# Tuning a helical minibinder against ZapB

The target was the cell division protein ZapB from Halomonadaceae, a member of a family of bacterial coiled-coil proteins.

Target sequence: MTELETLLLRQLEQQQRDSEQLVNGLSEQLERLQTALKEQQGDNQALRRELKESDQKNEKLFSDLTQRVNYLSDLLEHFTSVARE

The binding site ran along a helical stretch of the target, from L51 to A83. Its hydrophobic strip included L61, F62, L65, V69, L72, L76 and F79, with the acidic D55 and E59 near one end. The binder had 92 residues and met this surface with two helices.

Starting binder sequence: SDEEELEEVEEQIEKAEDIIRRAKRLLKRAKRLRKILEDAAEDSDGDDAAKLEALIASLNAIIAILIDIIAIASAVFNMLVRRRRAVKRRMQ

This is the structural model for those sequences.
Amino acid sequence: MTELETLLLRQLEQQQRDSEQLVNGLSEQLERLQTALKEQQGDNQALRRELKESDQKNEKLFSDLTQRVNYLSDLLEHFTSVARE
Amino acid sequence: SDEEELEEVEEQIEKAEDIIRRAKRLLKRAKRLRKILEDAAEDSDGDDAAKLEALIASLNAIIAILIDIIAIASAVFNMLVRRRRAVKRRMQ
């Protein structure tokens, strides 16, 4: 076995260990994400029912929708950050 | 007054447009991330592939929620545009 082949095998083993650490970290995030997504689905259904209400409630609806978009933006940033590690 | 109603309607239209624009941008990002994870899952075996598929399922839920947000905000936007037109006609 050449020194190059030994070096490449070590690099592959290191990359596999790094990948396993990433996937294990993502496992913890998965449980939190699943819980958050169930809550978000329920919130969207509630917001749909509010669609029929007065103009005074439109401001609350927009605030709620903005909060949901901000929350999902934070989740996607977290996904992107963990995937890069 | 009609002037105050017009101002409030136009403000609410801007808020709805901002929500739609931001949600569409996030939807595009989520779809791109899903593609990346799908490619990674094809190159993975066993537990690693299963965990990646679970993350992909979570992204599909995020995508569905964003589509719902866009639909809700778009429905309200359409109502507000019609209301703005009615208010402007009253002011003529």

All structures were computed, and calculation rather than experiment decided whether a mutation strengthened, weakened or maintained binding. Each step changed one binder residue in the current lead, the best design up to that point.

## Step 1: V76K

The V76K mutation, in helix 2, was predicted to destabilize the complex. The valine had rested against target L51 and F62, whereas the lysine variant could not be placed reliably. A charge was probably costly between these nonpolar side chains, and the starting design remained the current lead.

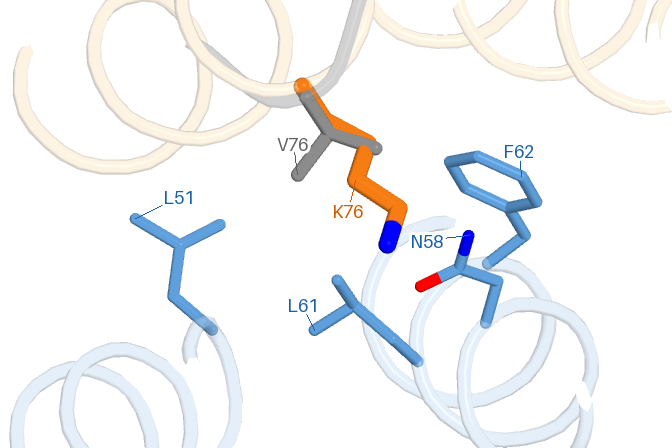
V76K laid onto the earlier design's pose, with the old side chain in gray, the new one in orange and target L51, N58, L61 and F62 in blue. These views use one predicted model apiece and draw its polar contacts as dashes; some don't hold up in repeat predictions, and the text doesn't count them.

## Step 2: K15M

In helix 1, K15M left predicted binding about the same and was not kept. Methionine preserved the lysine's packing against target F62 but gave up its salt bridge to target E59. Binder E11 also ceased to lie near E59, so relief of that repulsion may have offset the lost attraction.

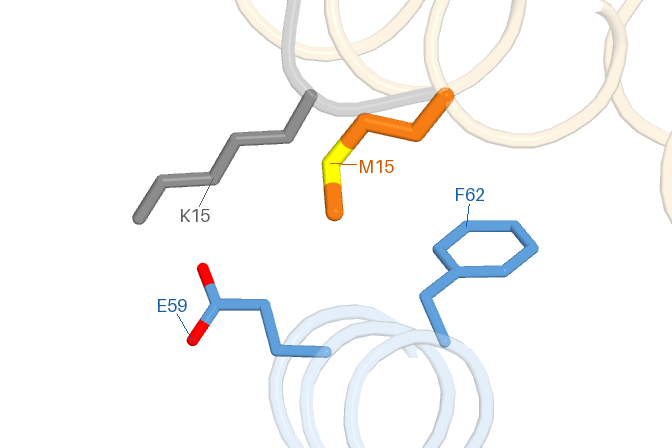
K15M beside target E59 and F62.

## Step 3: I62E

The predicted effect of I62E, in helix 2, was negative, so isoleucine stayed. It had contacted target L37 and L72, and no dependable pose emerged for its replacement. Burying a carboxylate among leucines would strip away its water without supplying a polar partner, a likely reason for the loss.

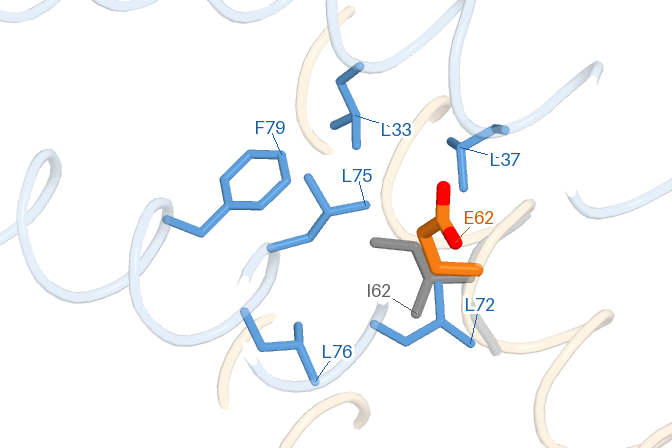
I62E laid onto the earlier design's pose, among target L33, L37, L72, L75, L76 and F79.

## Step 4: I19W

With I19W in helix 1, the binder was predicted to bind more weakly, and the mutation was dropped. Isoleucine had fitted against target F62 and L65. The much larger tryptophan may have lacked room there, although the variant's placement was too uncertain to show this.

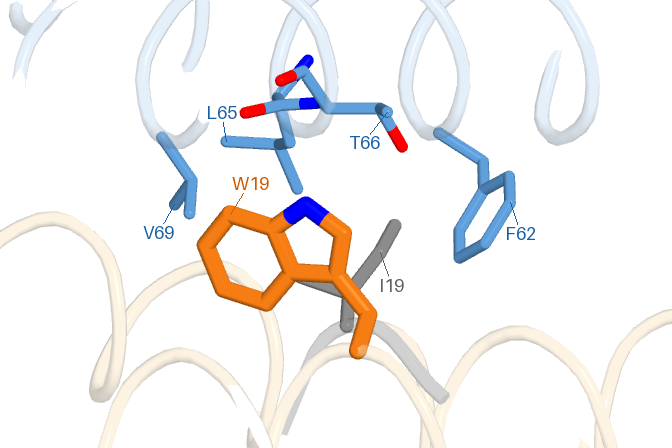
I19W with target F62, L65, T66 and V69.

## Step 5: I69F

I69F was predicted to destabilize the complex and was set aside. From helix 2, the isoleucine had packed against target L65 and V69. The variant gave no trustworthy pose, but a rigid aromatic ring plausibly suited this aliphatic patch less well than a compact, branched side chain.

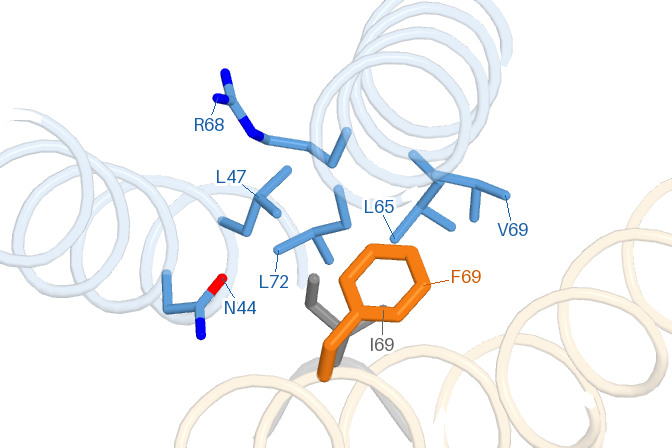
I69F with nearby target residues, including L65, R68, V69 and L72.

## Step 6: L37Y

For L37Y, in helix 1, the predicted effect was positive, and the variant became the current lead. Leucine had made no consistent contact with the target. Tyrosine reached target F79 and A83, packing against both and hydrogen bonding to their backbone. Its long ring and terminal hydroxyl thus appeared to extend the interface. At the other end, binder E11 no longer lay close to target E59, and binder Q12 lost its packing against target N58.

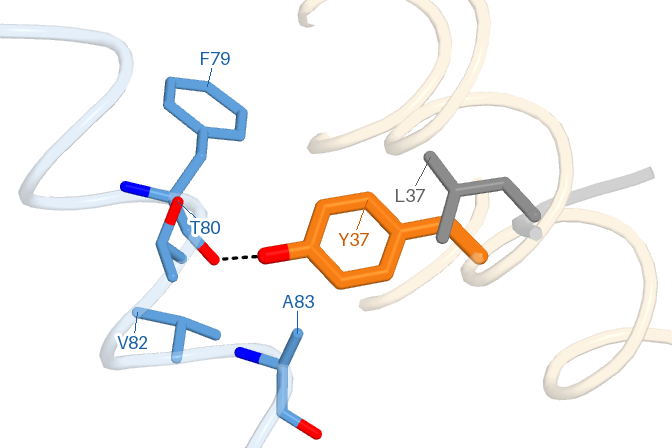
L37Y beside target F79, T80, V82 and A83.

## Step 7: R83K

The R83K variant was predicted to bind more weakly, so arginine was retained in helix 2. Both side chains formed a salt bridge with target D55, and the contacts therefore did not explain the difference. Arginine's broad guanidinium group may have offered better reach or hydrogen-bond geometry than lysine's amine.

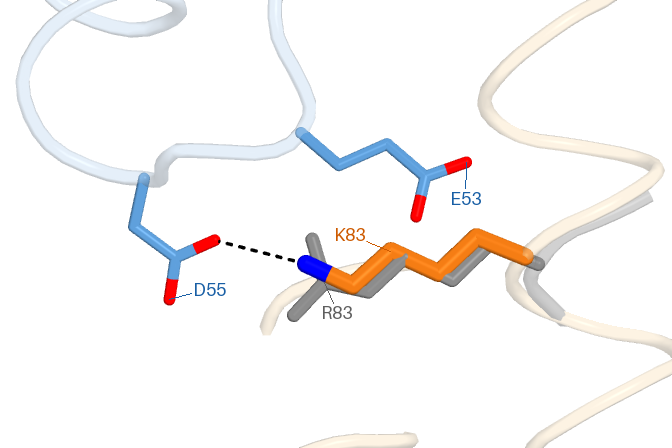
R83K near target E53 and D55, with the old binder laid onto the new pose.

## Step 8: Y37I

Y37I had a negative predicted effect, and the current lead kept its tyrosine. The packing and backbone hydrogen bonds to target F79 and A83 disappeared, with no lasting contact in their place. Like the original leucine, isoleucine lacked a hydroxyl and was probably too short to span the gap.

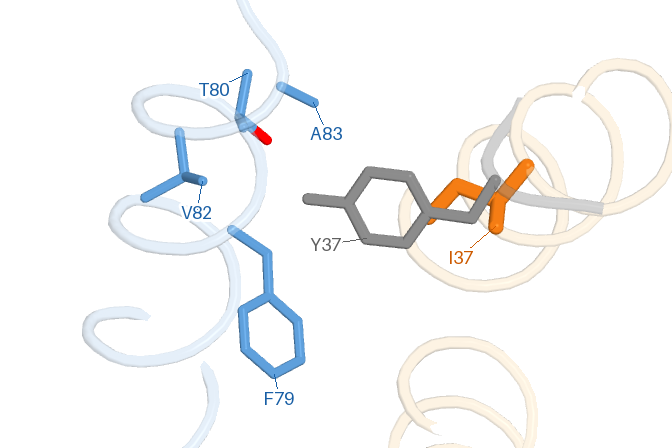
Y37I with target F79, T80, V82 and A83.

## Step 9: E8T

E8T, early in helix 1, was predicted to stabilize the complex and joined L37Y in the current lead. Glutamate had held a negative charge near target D55, whereas the neutral threonine only grazed that residue. The gain most likely came from removing repulsion, since little new contact was made.

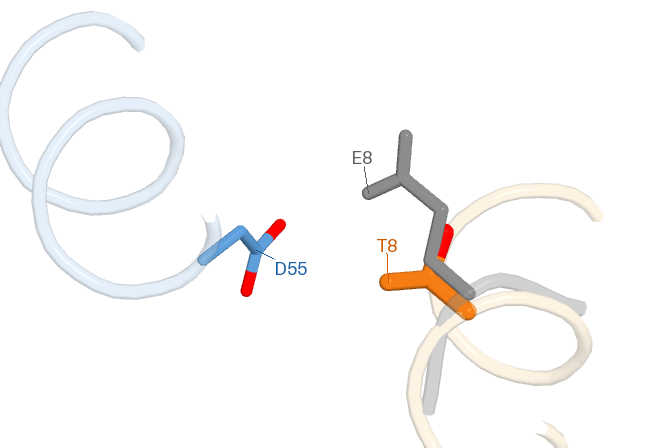
E8T beside target D55.

## Step 10: R83W

The predicted effect of R83W was strongly negative, and the mutation was rejected. Tryptophan could not reproduce the arginine's salt bridge to target D55, and the variant had no well-defined pose. Losing the charge while adding a bulky ring may explain why it fared worse than lysine had.

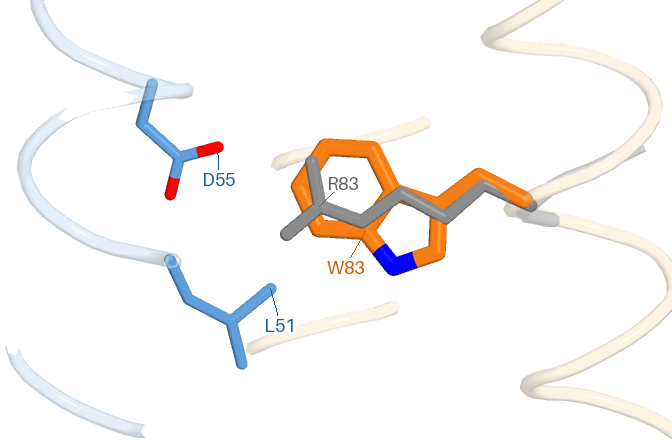
R83W laid onto the earlier design's pose, near target L51 and D55.

## Step 11: A73Y

A73Y, in helix 2, was predicted to destabilize the complex severely and was not adopted. Alanine had only brushed target L65, but light contact need not mean free space. Tyrosine probably crowded the interface, though its position could not be modelled with confidence.

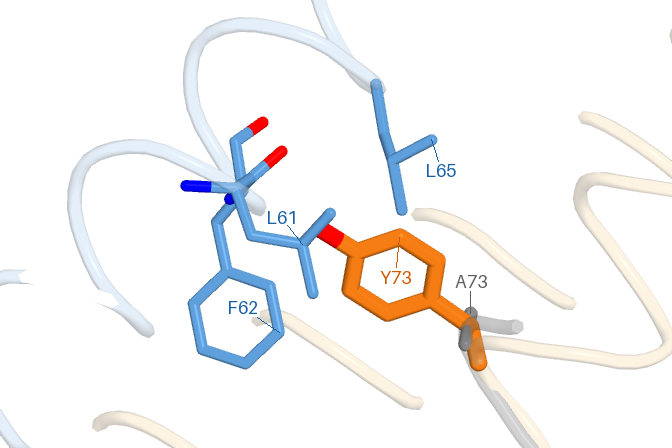
A73Y laid onto the earlier design's pose, with target L61, F62 and L65.

## Step 12: R25K

The predicted effect of R25K was neutral, leaving the current lead unchanged. Neither side chain at this helix 1 position made persistent contact with the target. The same exchange had been unfavorable at binder position 83, which suggested that its cost depended on having a partner across the interface.

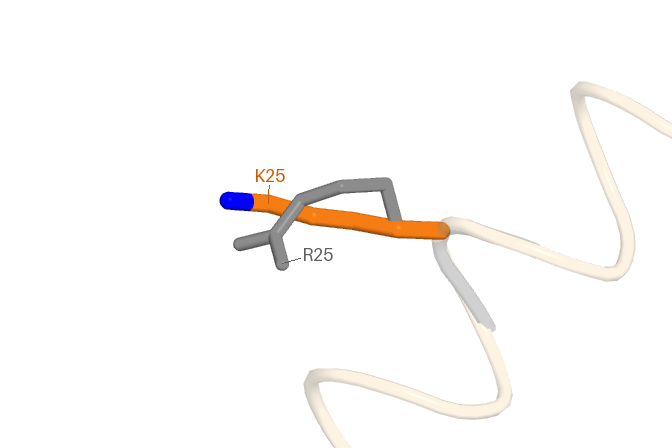
R25K, with no target residue close enough to be drawn.

## Step 13: I19E

A binder carrying I19E was predicted to bind far more weakly and was discarded. Glutamate touched and hydrogen bonded to target T66, but the isoleucine's packing against target F62 and L65 was gone. Binder Q12 also lost its hydrogen bond to target E59 and its packing against F62, while binder K15 lost its salt bridge to E59. The new polar contact apparently could not make up for the hydrophobic fit and the interactions around it.

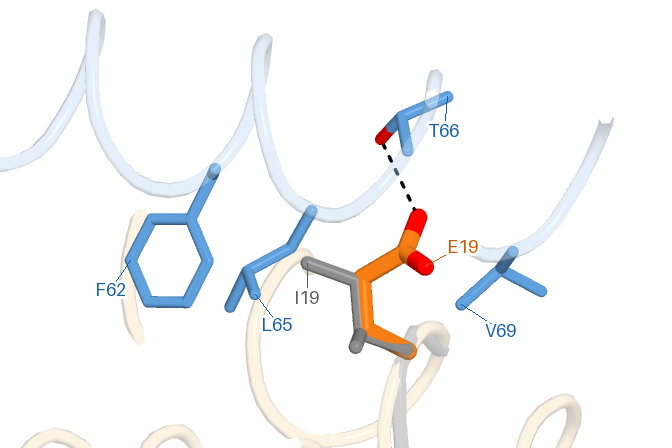
I19E among target F62, L65, T66 and V69.

## Step 14: R83H

R83H was predicted to destabilize the complex, so arginine again stayed. The salt bridge to target D55 vanished, and histidine made only glancing contact with target L51. Being shorter and mostly uncharged at neutral pH, it was probably a poor partner for the aspartate.

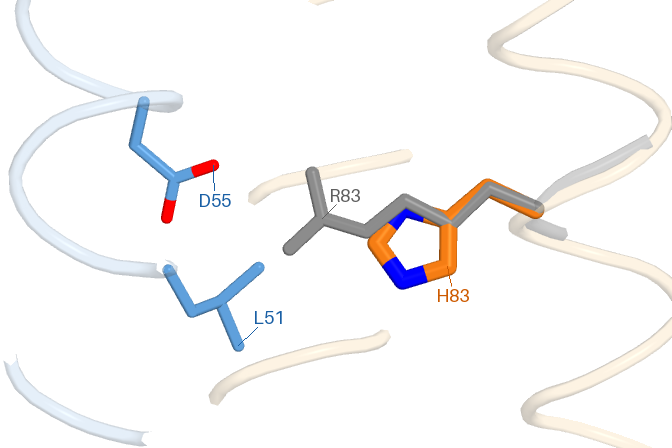
R83H near target L51 and D55.

## Step 15: A16F

Predicted binding was essentially unchanged by A16F, in helix 1, and it was not carried forward. Alanine had contacted target F62, and phenylalanine added target N58 and L61. Binder I19 gained contact with target T66, but binder Q12 and V76 both lost their packing against F62. The ring seemed to redistribute the packing without improving it.

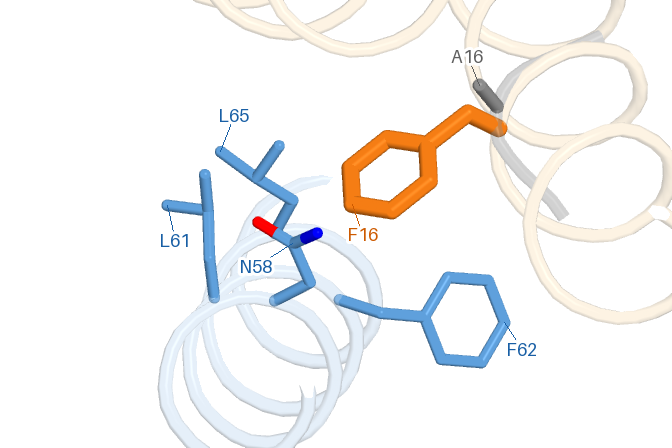
A16F with target N58, L61, F62 and L65.

## Step 16: Y37I

Y37I was tried again, now with T8 in the binder, and its predicted effect was once more negative. Isoleucine lost the tyrosine's packing and hydrogen bonds with target F79 and A83, and this time binder I62 also lost its packing against target L76. Tyrosine was kept, having been favored in both backgrounds.

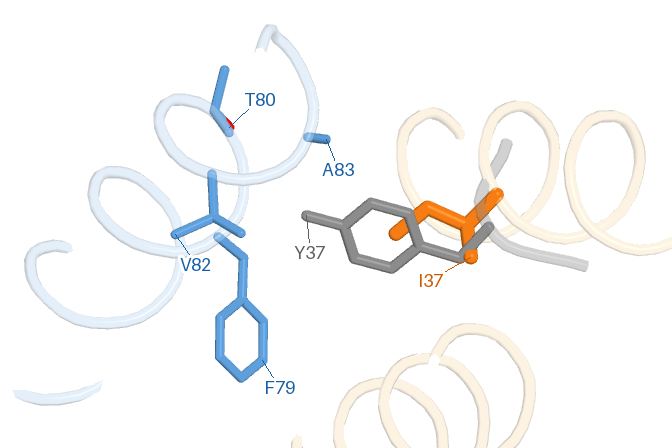
Y37I beside target F79, T80, V82 and A83.

## Step 17: I19Y

I19Y was predicted to destabilize the complex greatly, and the current lead stood. Isoleucine had nestled against target F62 and L65, but no reliable arrangement was found for tyrosine. As with tryptophan, excess bulk was a plausible cause.

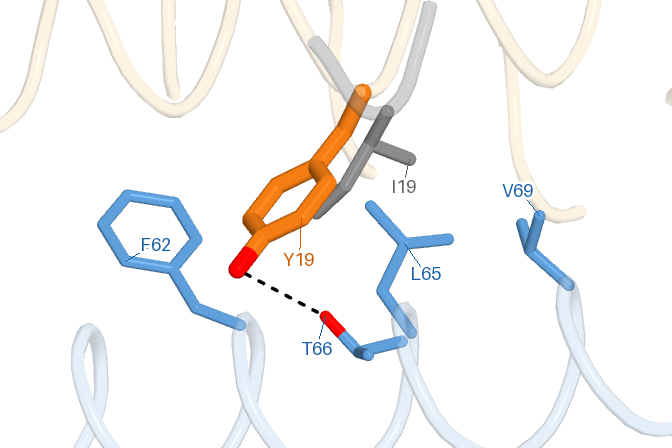
I19Y with target F62, L65, T66 and V69.

## Step 18: I19F

The I19F variant was predicted to bind much more weakly and was not retained. Phenylalanine kept the contacts with target F62 and L65 and added target T66 and V69, while binder A73 gained contact with F62. However, binder Q12 and K15 both lost their packing against F62, and Q12 lost its hydrogen bond to target E59. The ring appeared to gain contacts at its neighbors' expense. Together, the mutations at this position suggested a need for both hydrophobicity and compact shape.

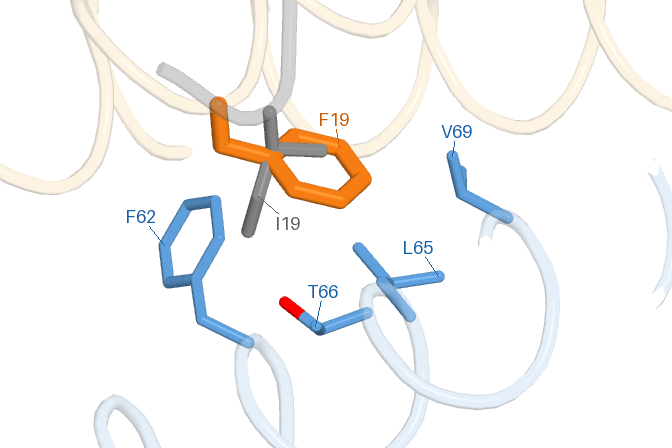
I19F among target F62, L65, T66 and V69.

## Step 19: L55S

With L55S in helix 2, the binder was predicted to bind more tightly, and this variant became the current lead. Serine lay against target F79, as leucine had, while binder Y37 lost its hydrogen bond to the backbone of target A83. These contacts did not account for the gain, though a smaller side chain may have fitted more easily beside F79.

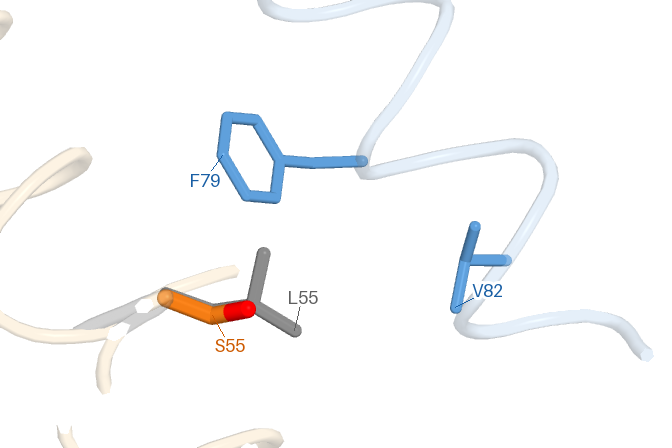
L55S beside target F79 and V82.

## The final design

The best design overall was E8T/L37Y/L55S. It was predicted to bind far more tightly than the starting binder, and its interface was modelled with confidence.

Final binder sequence: SDEEELETVEEQIEKAEDIIRRAKRLLKRAKRLRKIYEDAAEDSDGDDAAKLEASIASLNAIIAILIDIIAIASAVFNMLVRRRRAVKRRMQ

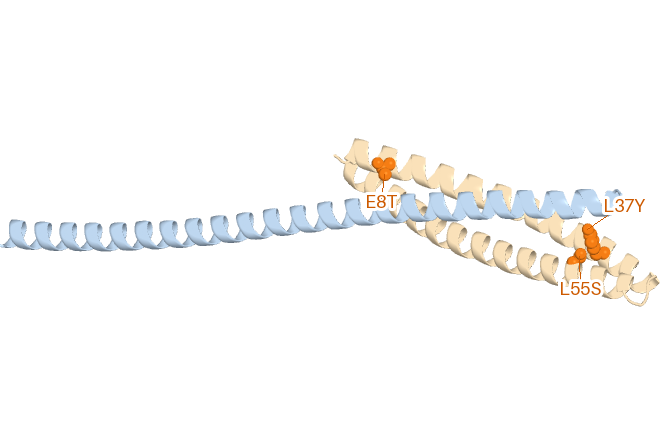
The whole final complex, with the target in pale blue, the binder in pale orange and the side chains of E8T/L37Y/L55S as orange spheres.

## What this target wants from a binder

Along the target's hydrophobic strip, the predictions favored compact aliphatic side chains: binder I19 against target F62 and L65, binder I69 against target L65 and V69, binder V76 against target F62, and binder I62 against target L72, L75, L76 and F79. Charges at binder positions 19, 62 and 76 were disfavored, as were aromatic rings at 19, 69 and 73. A ring at binder position 16 was tolerated without benefit.

Near target D55, the predictions favored neutral threonine over glutamate at binder position 8, and a salt-bridging arginine at binder position 83, where even lysine fell short. Around target F79, they favored serine over leucine at binder position 55, and tyrosine over leucine or isoleucine at binder position 37, where it could both pack against the target and hydrogen bond to its backbone.